The target is a cystatin domain-containing protein from Rhynchospora.

Target sequence: MKHFFIMLPLLLISLSFHVPTSHSAGGWKPIENITDPHVQEIGNYAVSEHNRQSGDNLEFLGVMSGEKQVVAGTNYRLVLEASDEEGNVASYQAVVYERVWEGYRELNSFNHV

Starting antibody Fv, numbered sequentially along each chain: VH: EVQLVESGGGLVQPGGSLRLSCAASGFTFSSNAMSWVRQAPGKGLEWVSVINDDGDTYYADSVKGRFTISRHNSKNTLYLQMNSLRAEDTAVYYCARTHYGFLVWGQGTTVTVSS VL: DIVMTQSPSFLSASVGDRVTITCRASQGSDNMWLAWYQQKPGKAPKLLIYATAILKSGVPSRFSGSGSGTEFTLTISSLQPEDFATYYCQQSVSLSVFTFGQGTKLEIK

Here is the predicted structure of the unmutated complex.
Amino acid sequence: MKHFFIMLPLLLISLSFHVPTSHSAGGWKPIENITDPHVQEIGNYAVSEHNRQSGDNLEFLGVMSGEKQVVAGTNYRLVLEASDEEGNVASYQAVVYERVWEGYRELNSFNHV
Amino acid sequence: EVQLVESGGGLVQPGGSLRLSCAASGFTFSSNAMSWVRQAPGKGLEWVSVINDDGDTYYADSVKGRFTISRHNSKNTLYLQMNSLRAEDTAVYYCARTHYGFLVWGQGTTVTVSS
Amino acid sequence: DIVMTQSPSFLSASVGDRVTITCRASQGSDNMWLAWYQQKPGKAPKLLIYATAILKSGVPSRFSGSGSGTEFTLTISSLQPEDFATYYCQQSVSLSVFTFGQGTKLEIK
């Protein structure tokens, strides 16, 4: 696994996609404190739920970057790292929806990037 | 299973040199950053050096100019060349697979620097 | 630059006790990665918790981590005989510097 400076290369790993609005494209805001324990919990949930759905056995290593969108609940769009059973590390983009007051989470997408 | 096995420790006089090796298996060595961490007898943990998968290296101030970290990716081996050894370099030296924010440790090899 | 200070440095406790160990950073960072290790005499350190609160696979659920800013805690909810060891916190903000706390030795009362 590569260890780069924390500020490197989120832009190099993911292509941002924006839908313009009158104030901001898509209503997504960058997550400023990526090491926030709740954000890391959402990433860990995404990997666990992906494993359950797909039969993979990935181990969550950490969320590297992300965005959130507050609606009736919160959408998280995360770039995270996970390792497979052979120890190969890769980056994934996951979208998780959460309604905290109901204890509800849903994995909407999980893709290798 | 990830395995890291250090070797090359021993007794050496001050001013001497020693080369440590770490044999790695159970993961893709060439795509992982690797570190050395040491622990003096009865003391806490001290990070020594890291080498990234692209070959970039970083050192603790206490060892800069005296120690050189290197890797041989086709042999799955990490090295630490230690020159100009001092009594305060006496420690167990651990090889570690390095991720953002955490380490996965080997068994350690003991270096004793004594006259 | 970041100094990690653990408290207490030494702790005596009984099997079944709830134990809390604190790690304090000399300055806060929004991008501080925080891990906890357990080390038994003559053995290498073992990763317990990373990213402040994520439990490493295979580690018993009685271990938990929390914290933010400059204050982080490791909690053992019901101490077991095999938990007597030295515990270290470790921070990283960048790939080039890793800093450990001085350790907390946990002994049986």

Structures and effects on binding all come from computation, and none was measured in an experiment.

The first variant, light-chain D30->P, came out behind in the prediction, so the starting design remained the reference, the best design so far. In CDR-L1, D30 had packed against target N33 and hydrogen-bonded to T35 through its backbone. Proline restricts the backbone and has no amide hydrogen, which may have disturbed this loop as it then sat, but the variant gave no reliable pose to inspect.

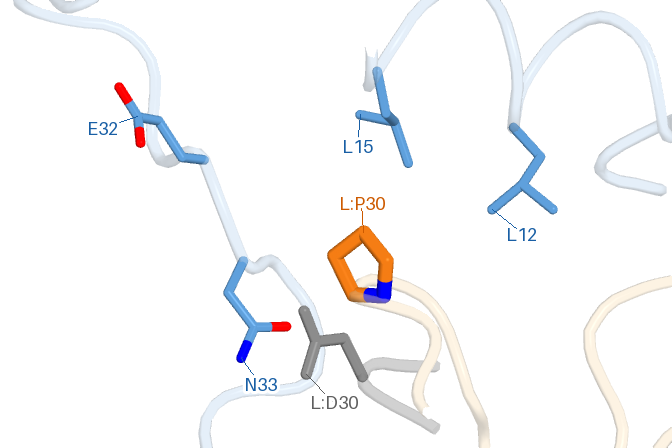
Light-chain D30->P near target E32 and N33, with the old side chain gray, the new one orange and target residues blue. Each close-up shows one of several predicted models, with close polar atoms joined by dashes; the discussion ignores those that don't recur across predictions.

With light-chain M32->I/K56->E/S94->Y, computed binding went down sharply. M32 had made a backbone hydrogen bond to target T35, K56 had formed a salt bridge with target E59, and S94 had no lasting contact. Placing glutamate opposite E59 would be expected to turn attraction into repulsion, though the uncertain pose and simultaneous mutations left the cause open.

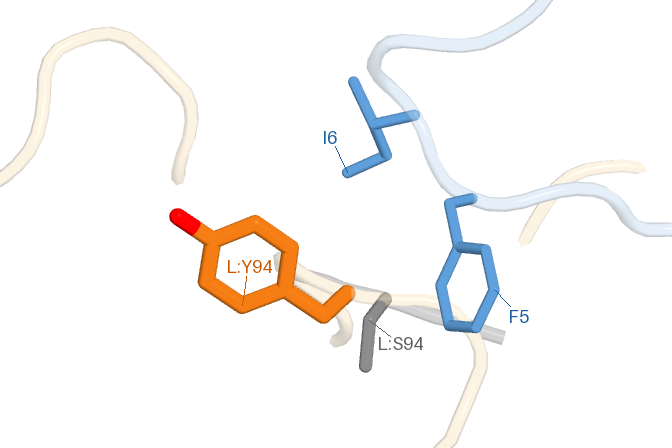
Light-chain S94->Y, overlaid on the reference pose, near target F5 and I6.

Light-chain W33->F was predicted to weaken binding greatly. The CDR-L1 tryptophan had lain against target T35, Q40, G62 and M64, bridging a loop, the helix and the sheet. A smaller ring may have covered too little of that surface in this setting, although the complex could not be modelled with confidence.

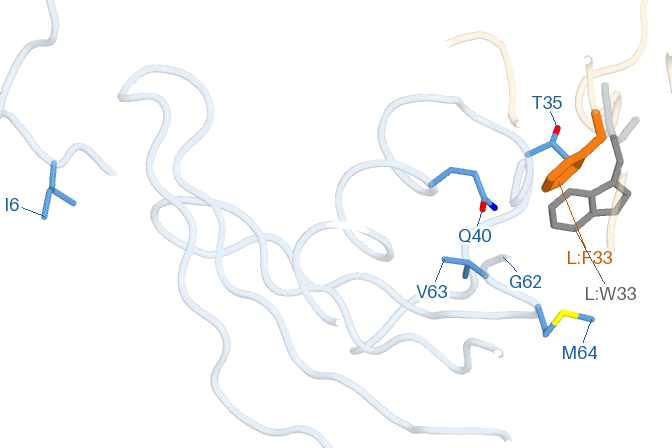
Light-chain W33->F among target T35, Q40, G62 and M64.

Heavy-chain H99->L left computed binding about level and was not kept. The CDR-H3 histidine had only grazed target L61, whereas leucine packed against it, and heavy-chain Y100 gained contact with target E81. Pairing two leucines made chemical sense, but the added packing brought no clear benefit.

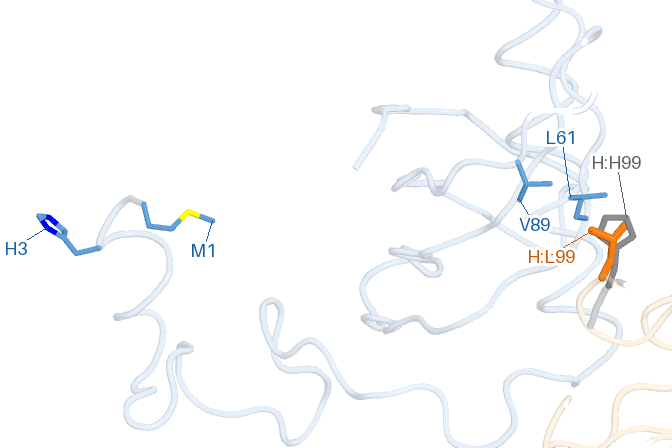
Heavy-chain H99->L near target L61 and V89.

The prediction was also essentially unchanged for heavy-chain S31->N, and the reference stayed. In CDR-H1, S31 had formed backbone hydrogen bonds with target M1 and K2, while asparagine held no steady contact. That grip on the target's N-terminus therefore seemed dispensable.

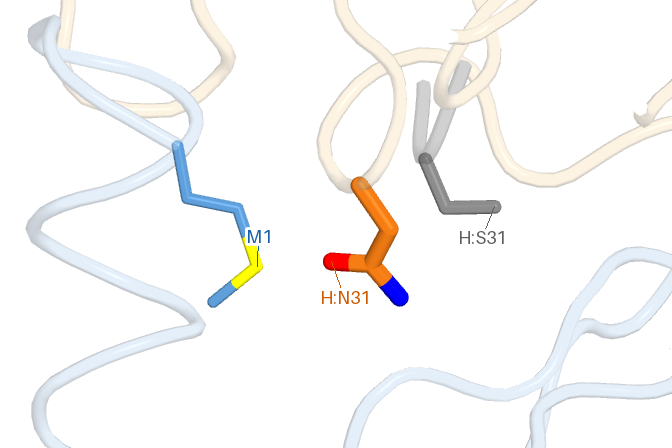
Heavy-chain S31->N beside target M1.

Heavy-chain A33->Y/light-chain D30->K roughly tied with the reference in the prediction and was set aside. Tyrosine lost alanine's faint touch on target M1. Lysine kept the packing on target N33 and the backbone bond to T35, and added one to N33. Tolerance of a reversed charge suggested that backbone geometry mattered more than charge at light-chain position 30.

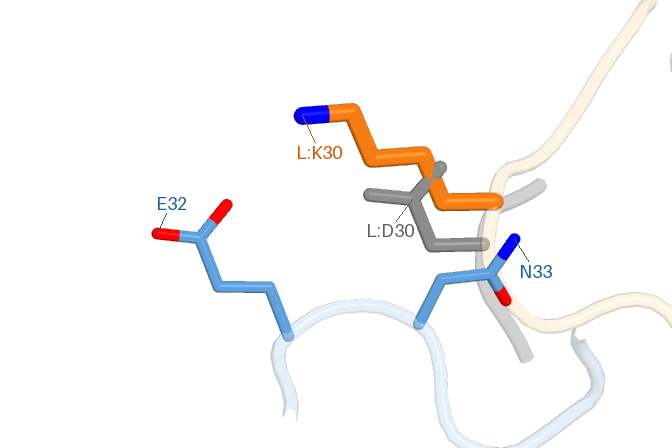
Light-chain D30->K near target E32 and N33.

Computed binding hardly moved with heavy-chain G26->K/light-chain S96->Y, so neither mutation was retained. Like the glycine, lysine only brushed target E86, forming no salt bridge, and light-chain position 96 stayed out of steady contact. Heavy-chain Y100 again picked up packing on target E81, to no evident advantage.

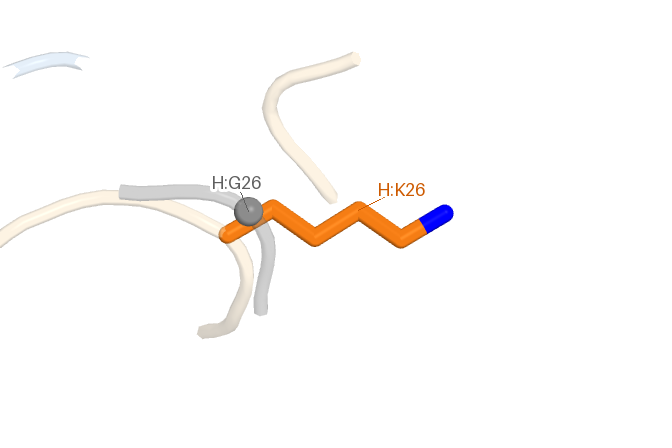
Heavy-chain G26->K, with no target residue near enough to draw.

Heavy-chain Y100->V was predicted to strengthen binding and became the reference. The CDR-H3 tyrosine had packed on target F4 and M64 and hydrogen-bonded to the F4 backbone, whereas valine packed on target H3. Those lost contacts did not explain the gain. However, neighboring heavy-chain H99 now packed on target L61 and M64 and hydrogen-bonded to E81, so the smaller residue may have let the loop settle against the sheet.

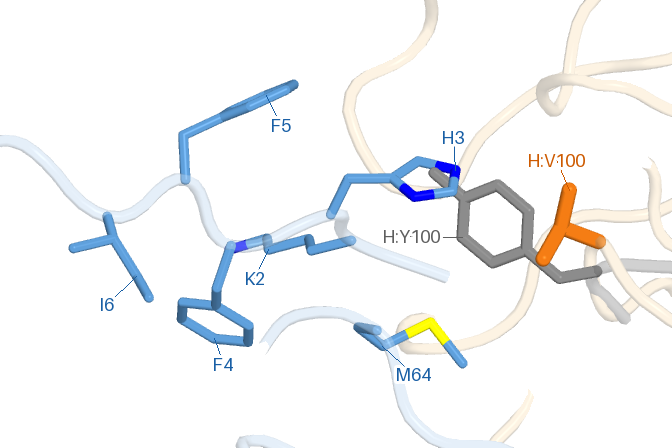
Heavy-chain Y100->V near target H3, F4 and M64.

On this new background, heavy-chain H99->S/light-chain N31->Y/M32->T fell far behind in the prediction, with no dependable pose. Serine was probably too short to reproduce the contacts of H99. Light-chain N31 had hydrogen-bonded to the backbone of target E32 and I34 and, through its own backbone, to N33 and T35, which M32 also bonded. Two polar anchors were altered together, and either could have accounted for the loss.

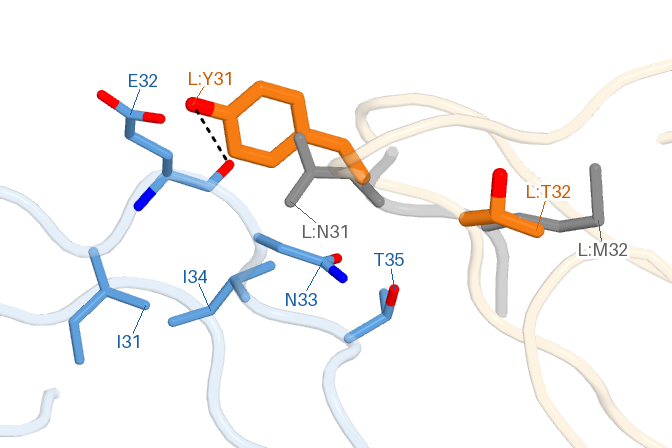
Light-chain N31->Y/M32->T along target E32, N33, I34 and T35.

Computed binding also went down steeply for heavy-chain G26->R/light-chain D30->L/N31->D. G26 had merely skimmed target E86 and G87, and D30 had packed on target N33. Aspartate matches asparagine in shape but lacks the amide that donates hydrogen bonds to backbone carbonyls. That made N31->D a plausible cause, though it was not isolated and the pose was unresolved.

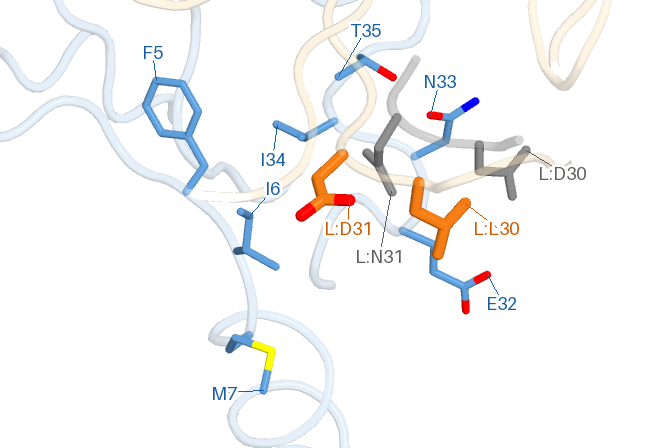
Light-chain D30->L/N31->D beside target E32, N33, I34 and T35.

Heavy-chain F27->L/A33->V was predicted to weaken binding. F27 in CDR-H1 had packed on target G87, while leucine barely reached E86 and G87. Valine traded alanine's marginal contact with target M1 for packing on H3. A flat ring can lie close against glycine's exposed backbone, and losing that fit may have outweighed the new contact.

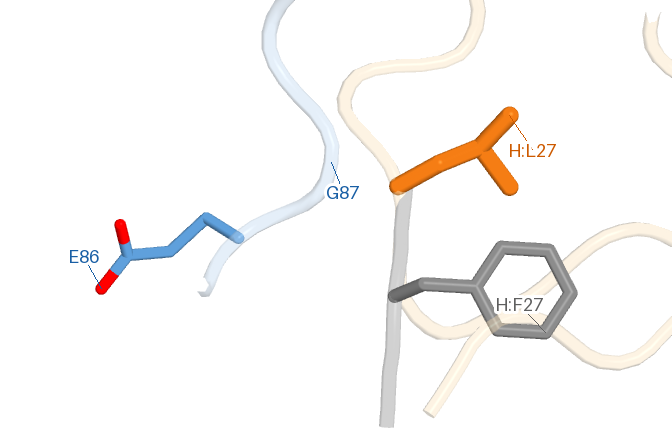
Heavy-chain F27->L next to target E86 and G87.

The single mutation light-chain I54->T sent computed binding far down, and no trustworthy pose emerged. In CDR-L2, I54 had nestled between target Q40 and N44 on the helix and F60 on a strand. Threonine is also branched but is smaller and polar, so the site appeared to need hydrophobic bulk.

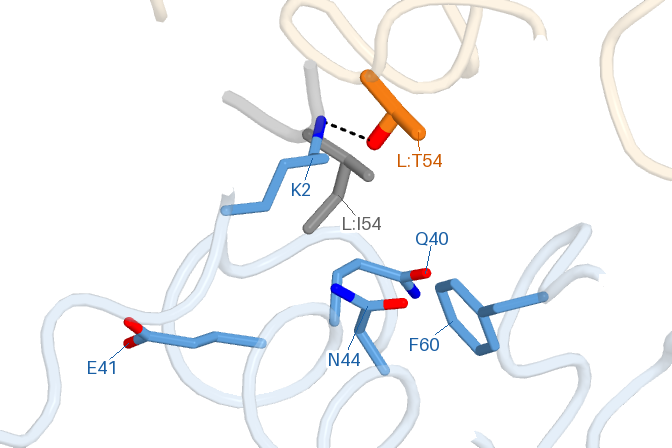
Light-chain I54->T among target Q40, E41, N44 and F60.

Heavy-chain S31->R made no real difference to predicted binding and was dropped. Serine had no stable contact in this reference, and arginine only glanced off target V89. As with asparagine earlier, a larger polar side chain found no useful partner.

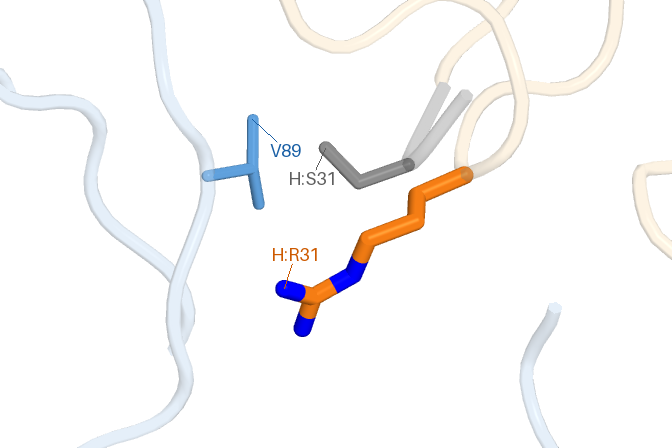
Heavy-chain S31->R near target V89.

The variant heavy-chain D53->S/R97->P/light-chain L95->V came out behind in the prediction. D53 lost its packing on target K2, R97 its slight contact with G87 and V89, and L95 its packing on M1. New hydrogen bonds from heavy-chain T28 and N32 to the backbone of target E86 and G87 apparently did not compensate, and no single mutation could be blamed.

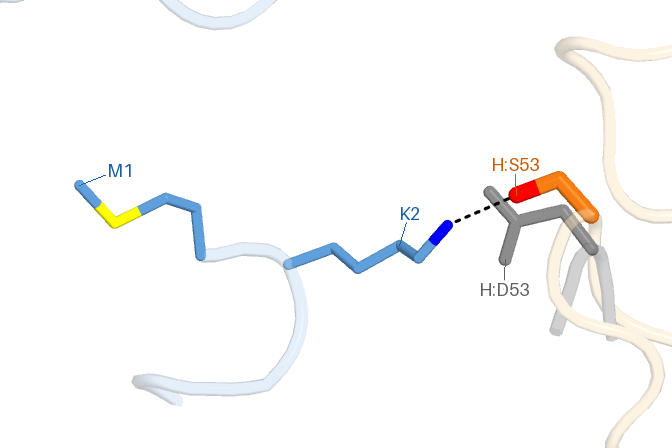
Heavy-chain D53->S near target M1 and K2.

With heavy-chain F102->M, computed binding held steady and the reference was unchanged. The pose shifted, but methionine packed on target L61 as phenylalanine had. This CDR-H3 position seemed to accept a hydrophobic side chain with or without a ring.

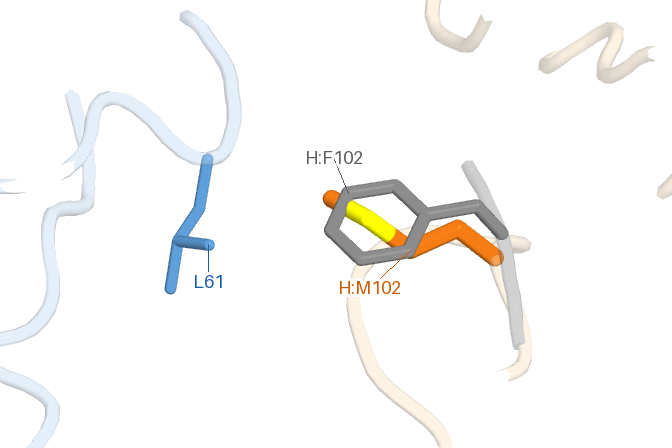
Heavy-chain F102->M against target L61.

Light-chain D30->P/A53->P came out ahead in the prediction, and both prolines entered the reference. P30 touched target N33 more lightly than aspartate had. A53 in CDR-L2 had made no steady contact, but P53 packed on target P37 and E41, and neighboring I54 also reached E41. This broader cover of the helix offered a likely explanation, although A53->P was never tested alone. D30->P had been unfavorable in the starting design, so its effect seemed to depend on the surrounding sequence.

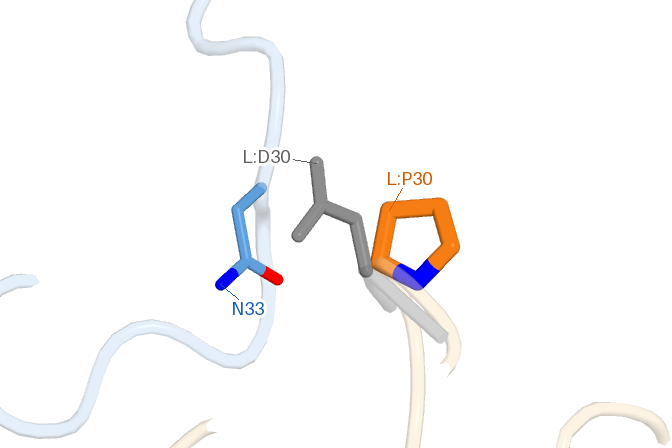
Light-chain D30->P beside target N33.

Light-chain N31->S/S57->Y was predicted to weaken binding substantially, leaving the pose in doubt. N31 had packed on target I34 and hydrogen-bonded to its backbone, while S57 had scarcely touched target E59. Serine may have been too short, or tyrosine too bulky. Every variant replacing N31 had fared badly, but each carried other mutations too.

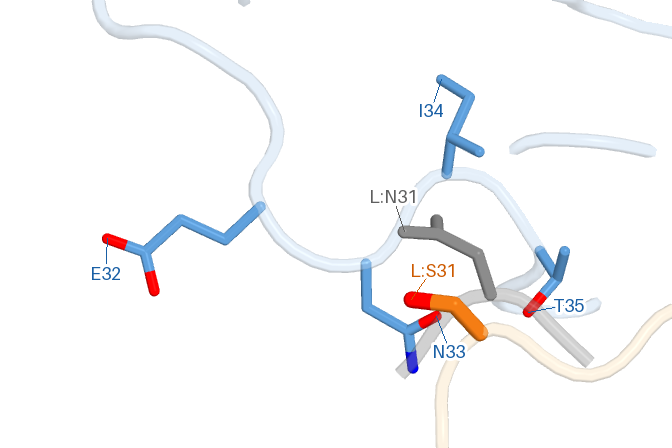
Light-chain N31->S near target E32, N33, I34 and T35.

Computed binding went up with heavy-chain N52->H/G101->T/light-chain W33->F, which became the reference. Neither heavy-chain position held a steady contact before or after. F33 kept the packing on target T35 and M64 but gave up Q40 and G62, and light-chain N31 lost its bond to the I34 backbone. Meanwhile, heavy-chain T28 and S31 gained hydrogen bonds to the backbone of target E86 and G87. Since W33->F alone had been so costly in the starting design, the gain may have reflected a reseating of the whole interface, with no one mutation earning the credit.

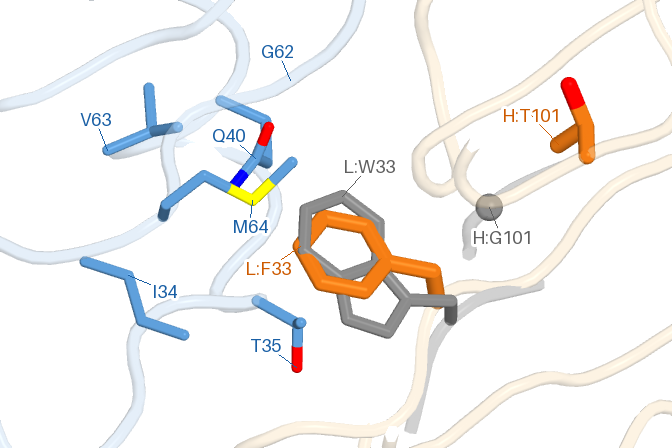
Light-chain W33->F and heavy-chain G101->T, with target T35, Q40, G62 and M64.

This variant was the best overall, with a confidently modelled interface and predicted binding far stronger than at the start. It carried heavy-chain N52->H/Y100->V/G101->T and light-chain D30->P/W33->F/A53->P.

Final sequence: VH: EVQLVESGGGLVQPGGSLRLSCAASGFTFSSNAMSWVRQAPGKGLEWVSVIHDDGDTYYADSVKGRFTISRHNSKNTLYLQMNSLRAEDTAVYYCARTHVTFLVWGQGTTVTVSS VL: DIVMTQSPSFLSASVGDRVTITCRASQGSPNMFLAWYQQKPGKAPKLLIYATPILKSGVPSRFSGSGSGTEFTLTISSLQPEDFATYYCQQSVSLSVFTFGQGTKLEIK

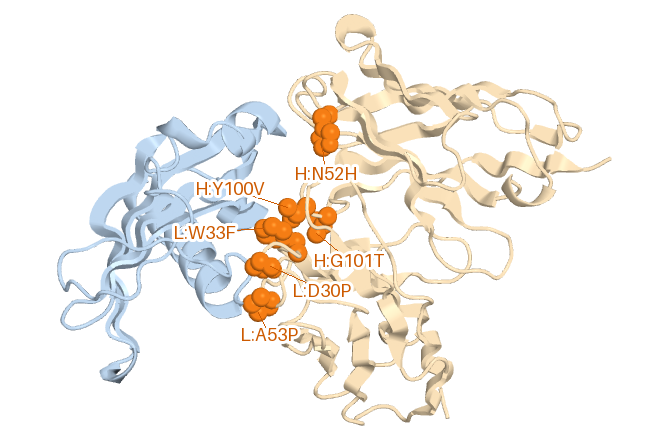
The final complex, with the target pale blue, the antibody pale orange and side chains that differ from the start as orange spheres.

The predictions favored compact hydrophobic residues, light-chain P53 and I54, over the target's helix at P37, Q40, E41 and N44. On the sheet, they favored light-chain Y50 against F60 and L61, an aromatic at light-chain position 33 against M64, and positively charged light-chain K56 opposite E59. In the heavy chain, a small residue at position 100 suited the target better than tyrosine, with H99 packing on L61 and bonding to E81, L103 also on L61, and R97 bonding to S83. Hydrogen bonds, largely to target backbone, held the edges: light-chain P30 and M32 at I34 and T35, and heavy-chain T28, S31 and N32 at E86 to N88.

The predictions argued against a small polar residue at light-chain position 54 and, less conclusively, against reversing the charge of light-chain K56 or replacing light-chain N31 or heavy-chain F27. They gave little reason to enlarge peripheral side chains or pursue the target's N-terminus, and they favored retesting rejected mutations once the surrounding sequence had changed.